The target was a protein from Ascaridoidea roundworms that contains a DB domain, a domain of unknown function. The site addressed by the binder was largely helical and rich in nonpolar side chains.

Target sequence: MWLILNAIGFVALLSRTSLAATANQKLRMCCRKSPEADRECRRHFCNFDILHQGSVFPFLAMCLNRGDTVSKMWDCVSSRADHTTCCAASGVMPHCMPYCNAVNAVPTDILKYGICIGQFNQIRDCFRAYLEWHPNFKSDI

Starting design, an 83-residue minibinder: MSDEEIAKLLLKMLKEFKEKYKDKYPGIFGRAFGFLAVLIQTLPPKEAKKYEKQLKELGFSDKEIKEAAKDFKKEMKEILKEH

Structure prediction before any mutation:
Amino acid sequence: MWLILNAIGFVALLSRTSLAATANQKLRMCCRKSPEADRECRRHFCNFDILHQGSVFPFLAMCLNRGDTVSKMWDCVSSRADHTTCCAASGVMPHCMPYCNAVNAVPTDILKYGICIGQFNQIRDCFRAYLEWHPNFKSDI
Amino acid sequence: MSDEEIAKLLLKMLKEFKEKYKDKYPGIFGRAFGFLAVLIQTLPPKEAKKYEKQLKELGFSDKEIKEAAKDFKKEMKEILKEH
């Protein structure tokens, strides 16, 4: 009886932990609910380990000319939330804060904001950390 | 955006950021150059020659342009690998 009760408690604990989606799972689920974004772009780049400073231009090379794909994927990546507190703590420069406040549309002027690619990893880590503990805007996960 | 519109933007970025950011963010500069080098391969020959000439005026050789395109394609394949 004691071993059976401990096994039931252990399975219940595992079940609770398996119900908590990771940031990557929440990102992928948001992308699946975004059919206006290009399918191949979503398949390749809806992953916080793949989206990093070194992959920004490969991502743009595949996805920038695919309609609203970049805008829709950014909504999923940023959760359309305000991350300015996390970004400030991570040393993101004031010029680049518009990428951290994703409540509004993100800037698209690559000449004005191209330097911000150098801080992509810091901004991405704020987005990832948020999704570890919060649902995404398109998902109750 | 068309491939030519993207190429025009990348060339403008390379010209304006070369002195200011190349040494601070060499990886970003190199990836922008590699992206432009790949796009040149997709353009009609007259447009491709225009961008190649302007890259040469910035000090890039034909060999460097070809190598940059090769390196960018290799990085792209690694990112896009099948699961």
């Amino acid at each position: 009886m004691w071993l059976i009760l401990n096994a039931i408690g252990f399975v219940a604990l595992l079940s609770r932990t398996s119900l908590a989606a990771t940031a990557n799972q929440k990102l992928r689920m948001c992308c699946r609910k975004s059919p206006e974004a290009d399918r191949e772009c979503r398949r390749h780049f809806c992953n916080f380990d793949i989206l990093h400073q070194g992959s920004v231009f490969p991502f743009l090379a595949m996805c920038l000319n695919r309609g609203d794909t970049v805008s829709k994927m950014w909504d999923c990546v940023s959760s359309r939330a305000d991350h300015t507190t996390c970004c400030a703590a991570s040393g993101v420069m004031p010029h680049c804060m518009p990428y951290c406040n994703a409540v509004n549309a993100v800037p698209t002027d690559i000449l004005k904001y191209g330097i911000c690619i150098g801080q992509f990893n810091q901004i991405r880590d704020c987005f990832r950390a948020y999704l570890e503990w919060h649902p995404n805007f398109k998902s109750d996960i | 955006m068309s491939d030519e519109e993207i190429a025009k933007l990348l060339l403008k970025m390379l010209k304006e950021f070369k002195e200011k950011y190349k040494d601070k963010y060499p990886g970003i500069f190199g990836r922008a150059f590699g992206f432009l080098a790949v796009l040149i391969q997709t353009l009609p020959p007259k447009e491709a020659k225009k961008y190649e000439k302007q890259l040469k005026e910035l000090g890039f050789s034909d060999k460097e342009i070809k190598e940059a395109a090769k390196d960018f394609k290799k990085e792209m394949k690694e990112i896009l690998k099948e699961h």

In the starting model, binder helices 1, 2 and 4 met around target Phe57, with further contacts extending to target Leu111 and Ile115 and to target His44 and Phe45. All structures and binding effects described here were predicted by computation rather than measured. Each trial mutated the best binder so far, called the parent sequence, and was compared with it.

## Trial 1: D3S

D3S replaced a helix 1 aspartate that only grazed target Asn65. Predicted binding was weaker, and the mutation was dropped. The variant could not be placed reliably on the target, a result that so marginal a contact did not explain.

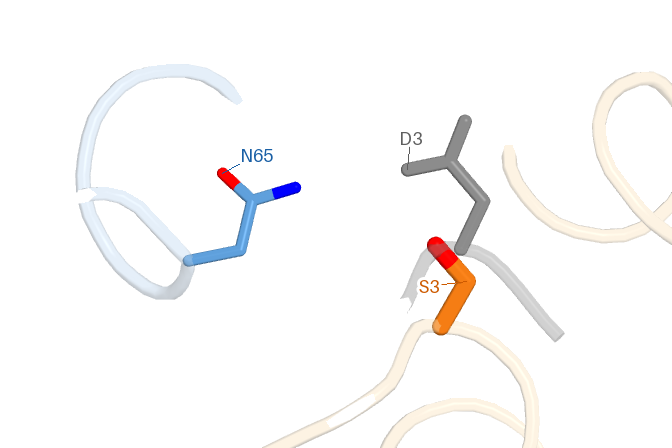
D3S is shown beside target Asn65, with the old side chain in gray, the new one in orange and the target residue in blue. Only one of the repeated predictions is pictured each time, with dashes for its possible hydrogen bonds; the text follows the consensus of the predictions, so the two can differ.

## Trial 2: M1Q + K12F + M76L

Binder Met1 had brushed target Leu64 and Asn65, Lys12 had rested on target Leu111, and Met76 on target Pro58 and Ala61. M1Q + K12F + M76L was a poorer predicted binder, with no well-defined position. Branched leucine may have fitted less well than flexible methionine, but its effect was not isolated.

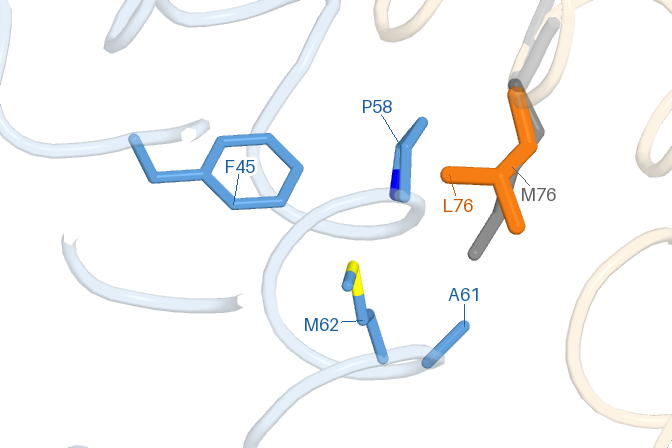
M76L is shown with target Phe45, Pro58, Ala61 and Met62.

## Trial 3: L10V

L10V shortened a helix 1 side chain that lay against target Phe57. The variant was predicted to bind more weakly, and its placement was uncertain. Valine's shorter reach and lower helix propensity were both plausible causes.

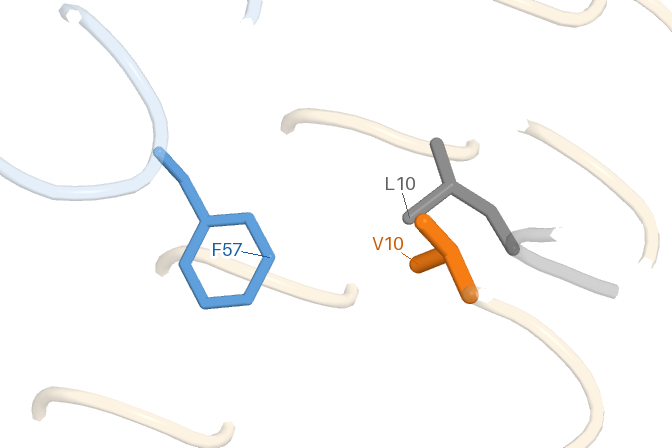
L10V is shown beside target Phe57.

## Trial 4: E75W

E75W put tryptophan in place of a helix 4 glutamate that contacted target Pro58. Predicted binding was reduced. No dependable complex emerged, although the large, rigid indole may have been difficult to accommodate beside the proline.

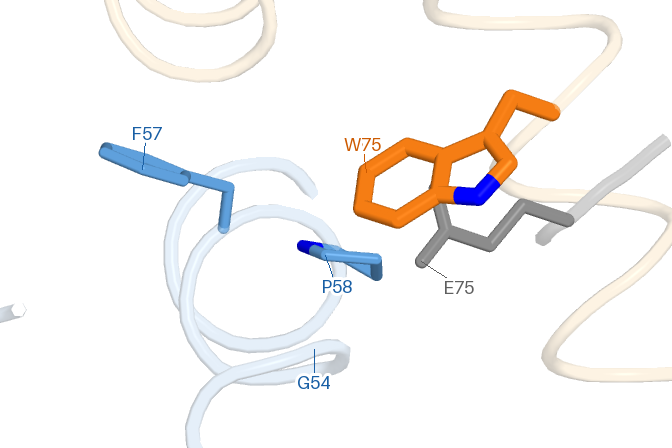
E75W is shown with target Gly54, Phe57 and Pro58.

## Trial 5: M13K + R31D + E82K

Binder Met13 had touched target Phe57 and Ile110, while Arg31 lay against target Gly54 and Phe57 and hydrogen-bonded to the glycine's backbone. Binder Glu82 had no steady partner. M13K + R31D + E82K weakened predicted binding and left the binding mode unresolved. Possible contributors were a charge introduced among nonpolar groups at position 13 and aspartate's inability to donate arginine's hydrogen bond.

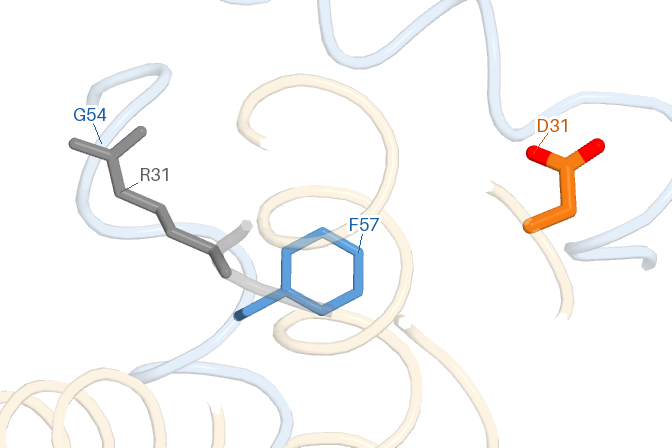
R31D is shown near target Gly54 and Phe57, with the variant superimposed on the parent's pose.

## Trial 6: Y21K + I28V + M76L

Y21K + I28V + M76L altered the residues contacting target Ile115, Ile117, and the Pro58 and Ala61 pair, respectively. This combination was a poorer predicted binder and lacked a trustworthy orientation. Losing the aromatic ring and shortening the isoleucine may have thinned the nonpolar packing, though no single mutation could be blamed.

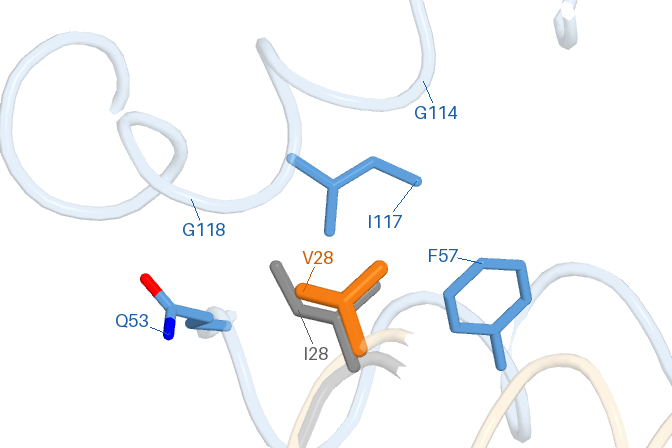
I28V is shown with target Gln53, Phe57, Gly114, Ile117 and Gly118.

## Trial 7: E82D

E82D removed one methylene from a helix 4 residue that made no consistent contact with the target. Predicted binding was weaker, and the complex was poorly defined. The contacts offered no explanation, but sensitivity to so mild a change suggested that the starting interface was only marginally supported.

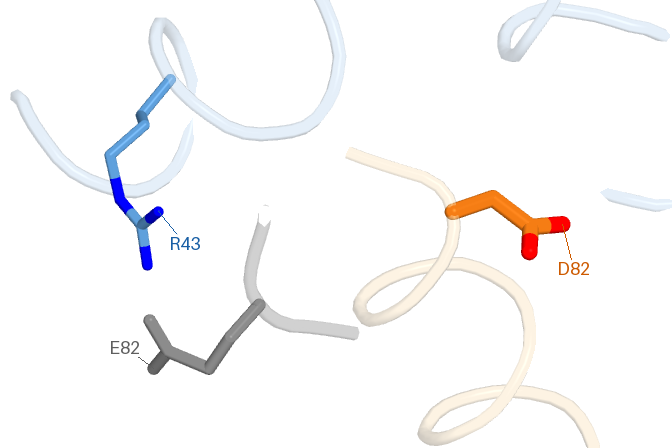
E82D is shown near target Arg43, with the variant overlaid on the parent's pose.

## Trial 8: M1K + D3Y + L80F

M1K + D3Y + L80F changed two residues lightly touching the target's Leu64–Asn65 loop and a leucine seated against target His44 and Met62. The variant was predicted to bind more weakly, and its contacts could not be assigned reliably. Phenylalanine may have crowded position 80, although the amino-terminal mutations could equally have contributed.

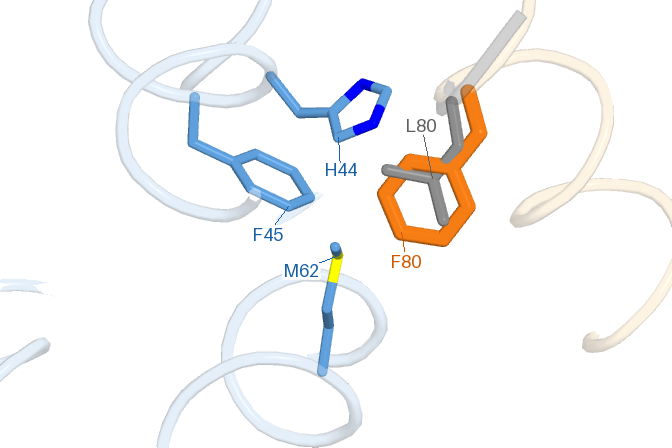
L80F is shown with target His44, Phe45 and Met62.

## Trial 9: A32L + M76I + I79A

Binder Ala32 had contacted target Phe57, Met76 target Pro58 and Ala61, and Ile79 target Phe45, Ser55 and Pro58. With A32L + M76I + I79A, predicted binding was reduced and no clear arrangement was obtained. Alanine probably removed useful packing at position 79, but the three effects could not be separated.

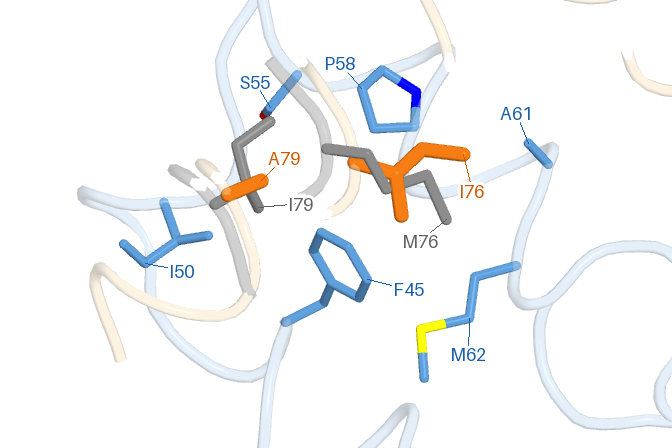
M76I and I79A are shown with target Phe45, Ile50, Ser55, Pro58, Ala61 and Met62.

## Trial 10: K12V

K12V replaced the helix 1 lysine lying against target Leu111. The result was a poorer predicted binder whose position remained in doubt. Lysine's long, flexible hydrocarbon stem may have covered the leucine in a way that valine could not.

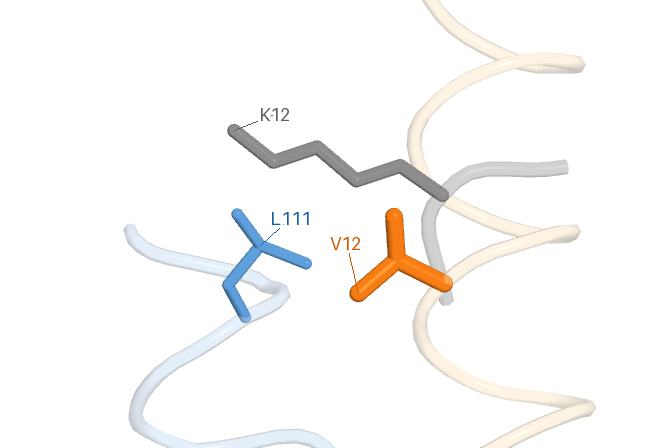
K12V is shown beside target Leu111.

## Trial 11: I28A

I28A cut back the helix 2 side chain that met target Ile117. Predicted binding was weaker, without a credible model of the complex. Loss of nonpolar surface was the likely reason, consistent with the earlier combination containing I28V.

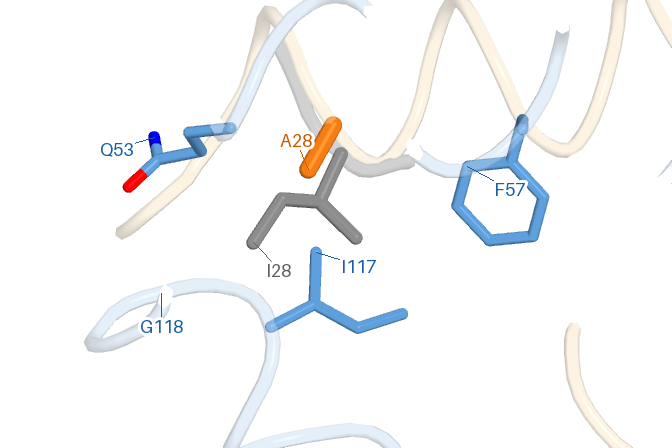
I28A is shown with target Gln53, Phe57, Ile117 and Gly118, with the variant laid over the parent's pose.

## Trial 12: M1F + L10F + F72W

M1F + L10F + F72W enlarged binder Met1, which skimmed target Leu64 and Asn65; Leu10, which touched target Phe57; and Phe72, which covered target Phe57, Pro58 and Ala61. Predicted binding was reduced, so the starting design remained the parent sequence. The geometry was uncertain, but two bulkier side chains may have overfilled the space around target Phe57.

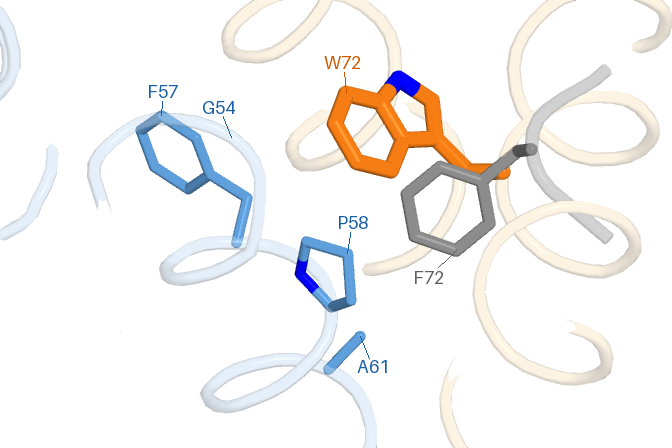
F72W is shown with target Gly54, Phe57, Pro58 and Ala61.

## Trial 13: D3N + A32I + E75L

Binder Asp3 had made glancing contact with target Asn65, while Ala32 met target Phe57 and Glu75 met target Pro58. D3N + A32I + E75L was predicted to bind far more tightly and became the parent sequence.

Binder Asn3 hydrogen-bonded to target Asn65, and Ile32 and Leu75 kept their predecessors' partners. Binder Met13 also reached target Leu111, while Arg31 lost its packing against target Gly54. Isoleucine plausibly covered the phenyl ring more fully than alanine, and leucine offered the proline a nonpolar surface without glutamate's charge or tryptophan's bulk. None of the three was tested alone, so the gain belonged to the set.

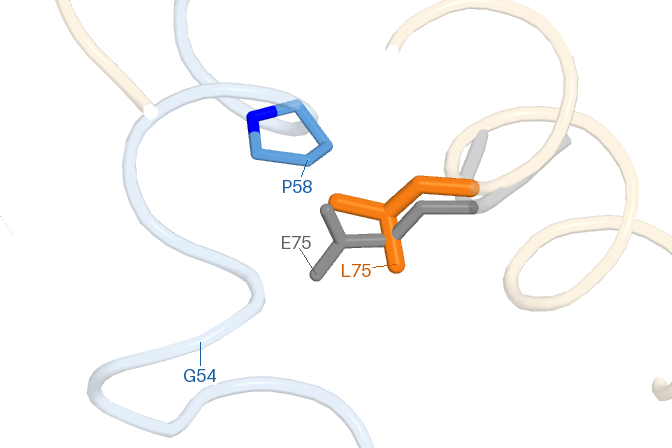
E75L is shown with target Gly54 and Pro58.

## Trial 14: M13L

M13L replaced the helix 1 methionine that now touched target Phe57, Ile110 and Leu111. Predicted binding was much stronger, and the mutation was carried into the parent sequence. Binder Leu13 retained target Phe57 and Ile110 but gave up Leu111, so wider contact at this position did not account for the gain. Leucine may have fitted more snugly or, being less flexible, cost less to immobilize.

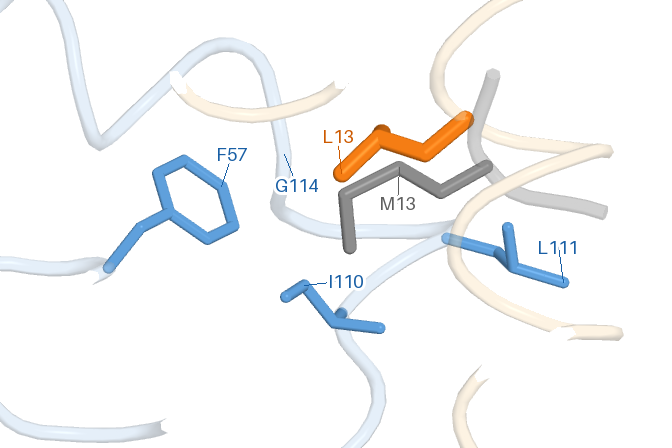
M13L is shown with target Phe57, Ile110, Leu111 and Gly114.

## Trial 15: M76Y

M76Y introduced an aromatic ring where the helix 4 methionine lay over target Pro58 and Ala61. The variant was a far poorer predicted binder and was discarded. Binder Tyr76 kept both partners and added target Met62. The contacts alone did not explain the loss, but the rigid ring or its polar hydroxyl may have suited this nonpolar surface poorly.

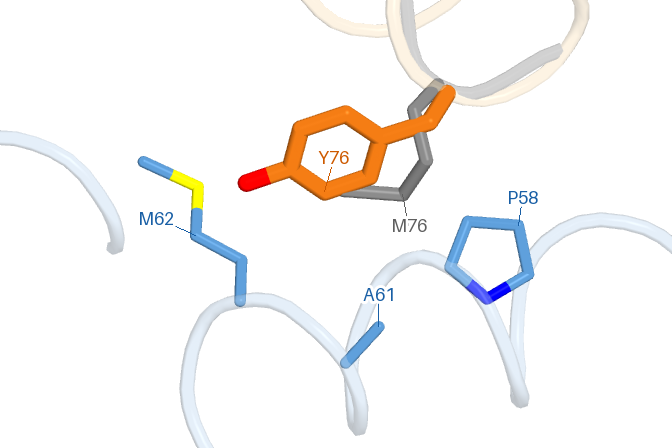
M76Y is shown with target Pro58, Ala61 and Met62.

## Trial 16: I79V

I79V trimmed a helix 4 residue that, in the parent sequence, rested on target Phe45 and Pro58. Predicted binding was reduced, and isoleucine was retained.

Binder Val79 touched the same residues plus target Ser55. Elsewhere, binder Met1 traded its backbone hydrogen bond to target Asn65 for contact with target Leu64, Asn3 regained a hydrogen bond to target Asn65, and Ile28 reached target Phe57. Binder Leu9 and Leu10 lost target Leu111 and Phe57, respectively. The smaller side chain may have let the binder shift at the expense of helix 1 packing.

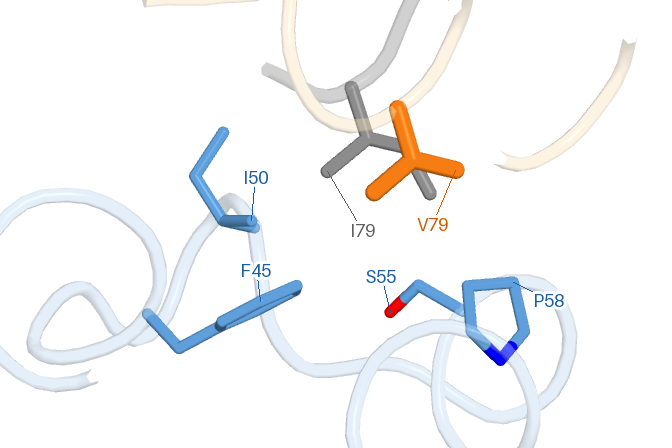
I79V is shown with target Phe45, Ile50, Ser55 and Pro58.

## Trial 17: G30I + I79V + L80V

Binder Gly30, in helix 2, had no regular target partner, whereas Ile79 met target Phe45 and Pro58, and Leu80 met target His44 and Met62. G30I + I79V + L80V was predicted to bind far more weakly and was not kept.

Binder Ile30 still did not engage the target, Val79 again added target Ser55, and Val80 kept target His44 but exchanged Met62 for Phe45. Target Phe57 gained binder Ile28 and lost binder Leu13, and the hydrogen bond from binder Met1 to target Asn65 disappeared. The loss exceeded that from I79V alone, implicating one or both added mutations, perhaps through shorter reach at position 80 or crowding within the binder at position 30.

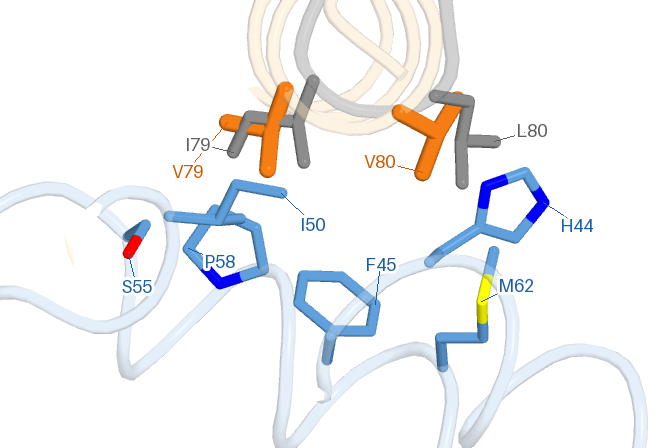
I79V and L80V are shown with target His44, Phe45, Ile50, Ser55, Pro58 and Met62.

## The resulting interface

The best design overall came from trial 14 and carried D3N + M13L + A32I + E75L. It was a far better predicted binder than the starting design, and its interface was modelled with confidence.

Final sequence: MSNEEIAKLLLKLLKEFKEKYKDKYPGIFGRIFGFLAVLIQTLPPKEAKKYEKQLKELGFSDKEIKEAAKDFKKLMKEILKEH

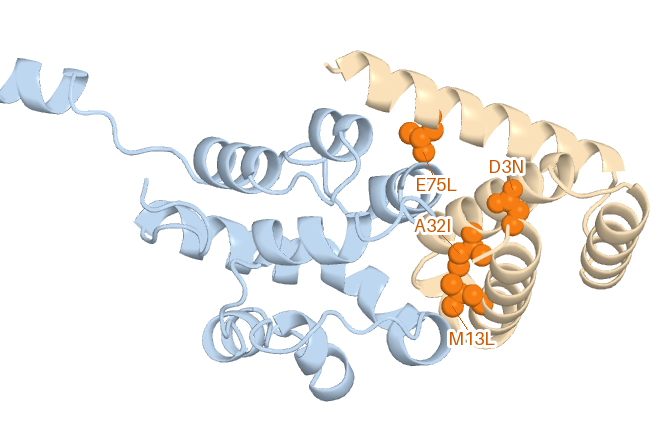
The whole final complex is shown with the target in pale blue, the binder in pale orange and the side chains that differ from the start as orange spheres.

The predictions favored a closely fitted nonpolar surface around target Phe57, Pro58 and Ala61. Binder Leu10, Leu13, Ile32, Phe35 and Phe72 surrounded the phenylalanine, while Phe72, Leu75, Met76 and Ile79 covered the proline. Single mutations supported leucine over valine at binder position 10, leucine over methionine at 13, methionine over tyrosine at 76 and isoleucine over valine at 79. Medium-sized aliphatic residues at 32 and 75 were favored only as a set with Asn3, whose hydrogen bond was absent from the final model.

Around this core, the predictions favored side chains with sufficient reach, notably binder Lys12 against target Leu111 and binder Ile28 against target Ile117. Binder Tyr21 on target Ile115, and binder Leu80 on target His44 and Met62, also persisted but were varied only in combinations. Hydrogen bonds linked binder Arg31 to the backbone of target Gly54, the backbone of binder Met1 to target Asn65, and binder His83 to the backbone of target Arg43 and His44, although their individual value was not established.

The predictions disfavored shorter side chains at binder positions 10, 12, 28 and 79, large aromatic rings at 75 and 76 and, less certainly, lysine at 13 or aspartate at 31. Overall, they appeared to reward side chains matched to the target in size and shape more than those that simply touched additional residues.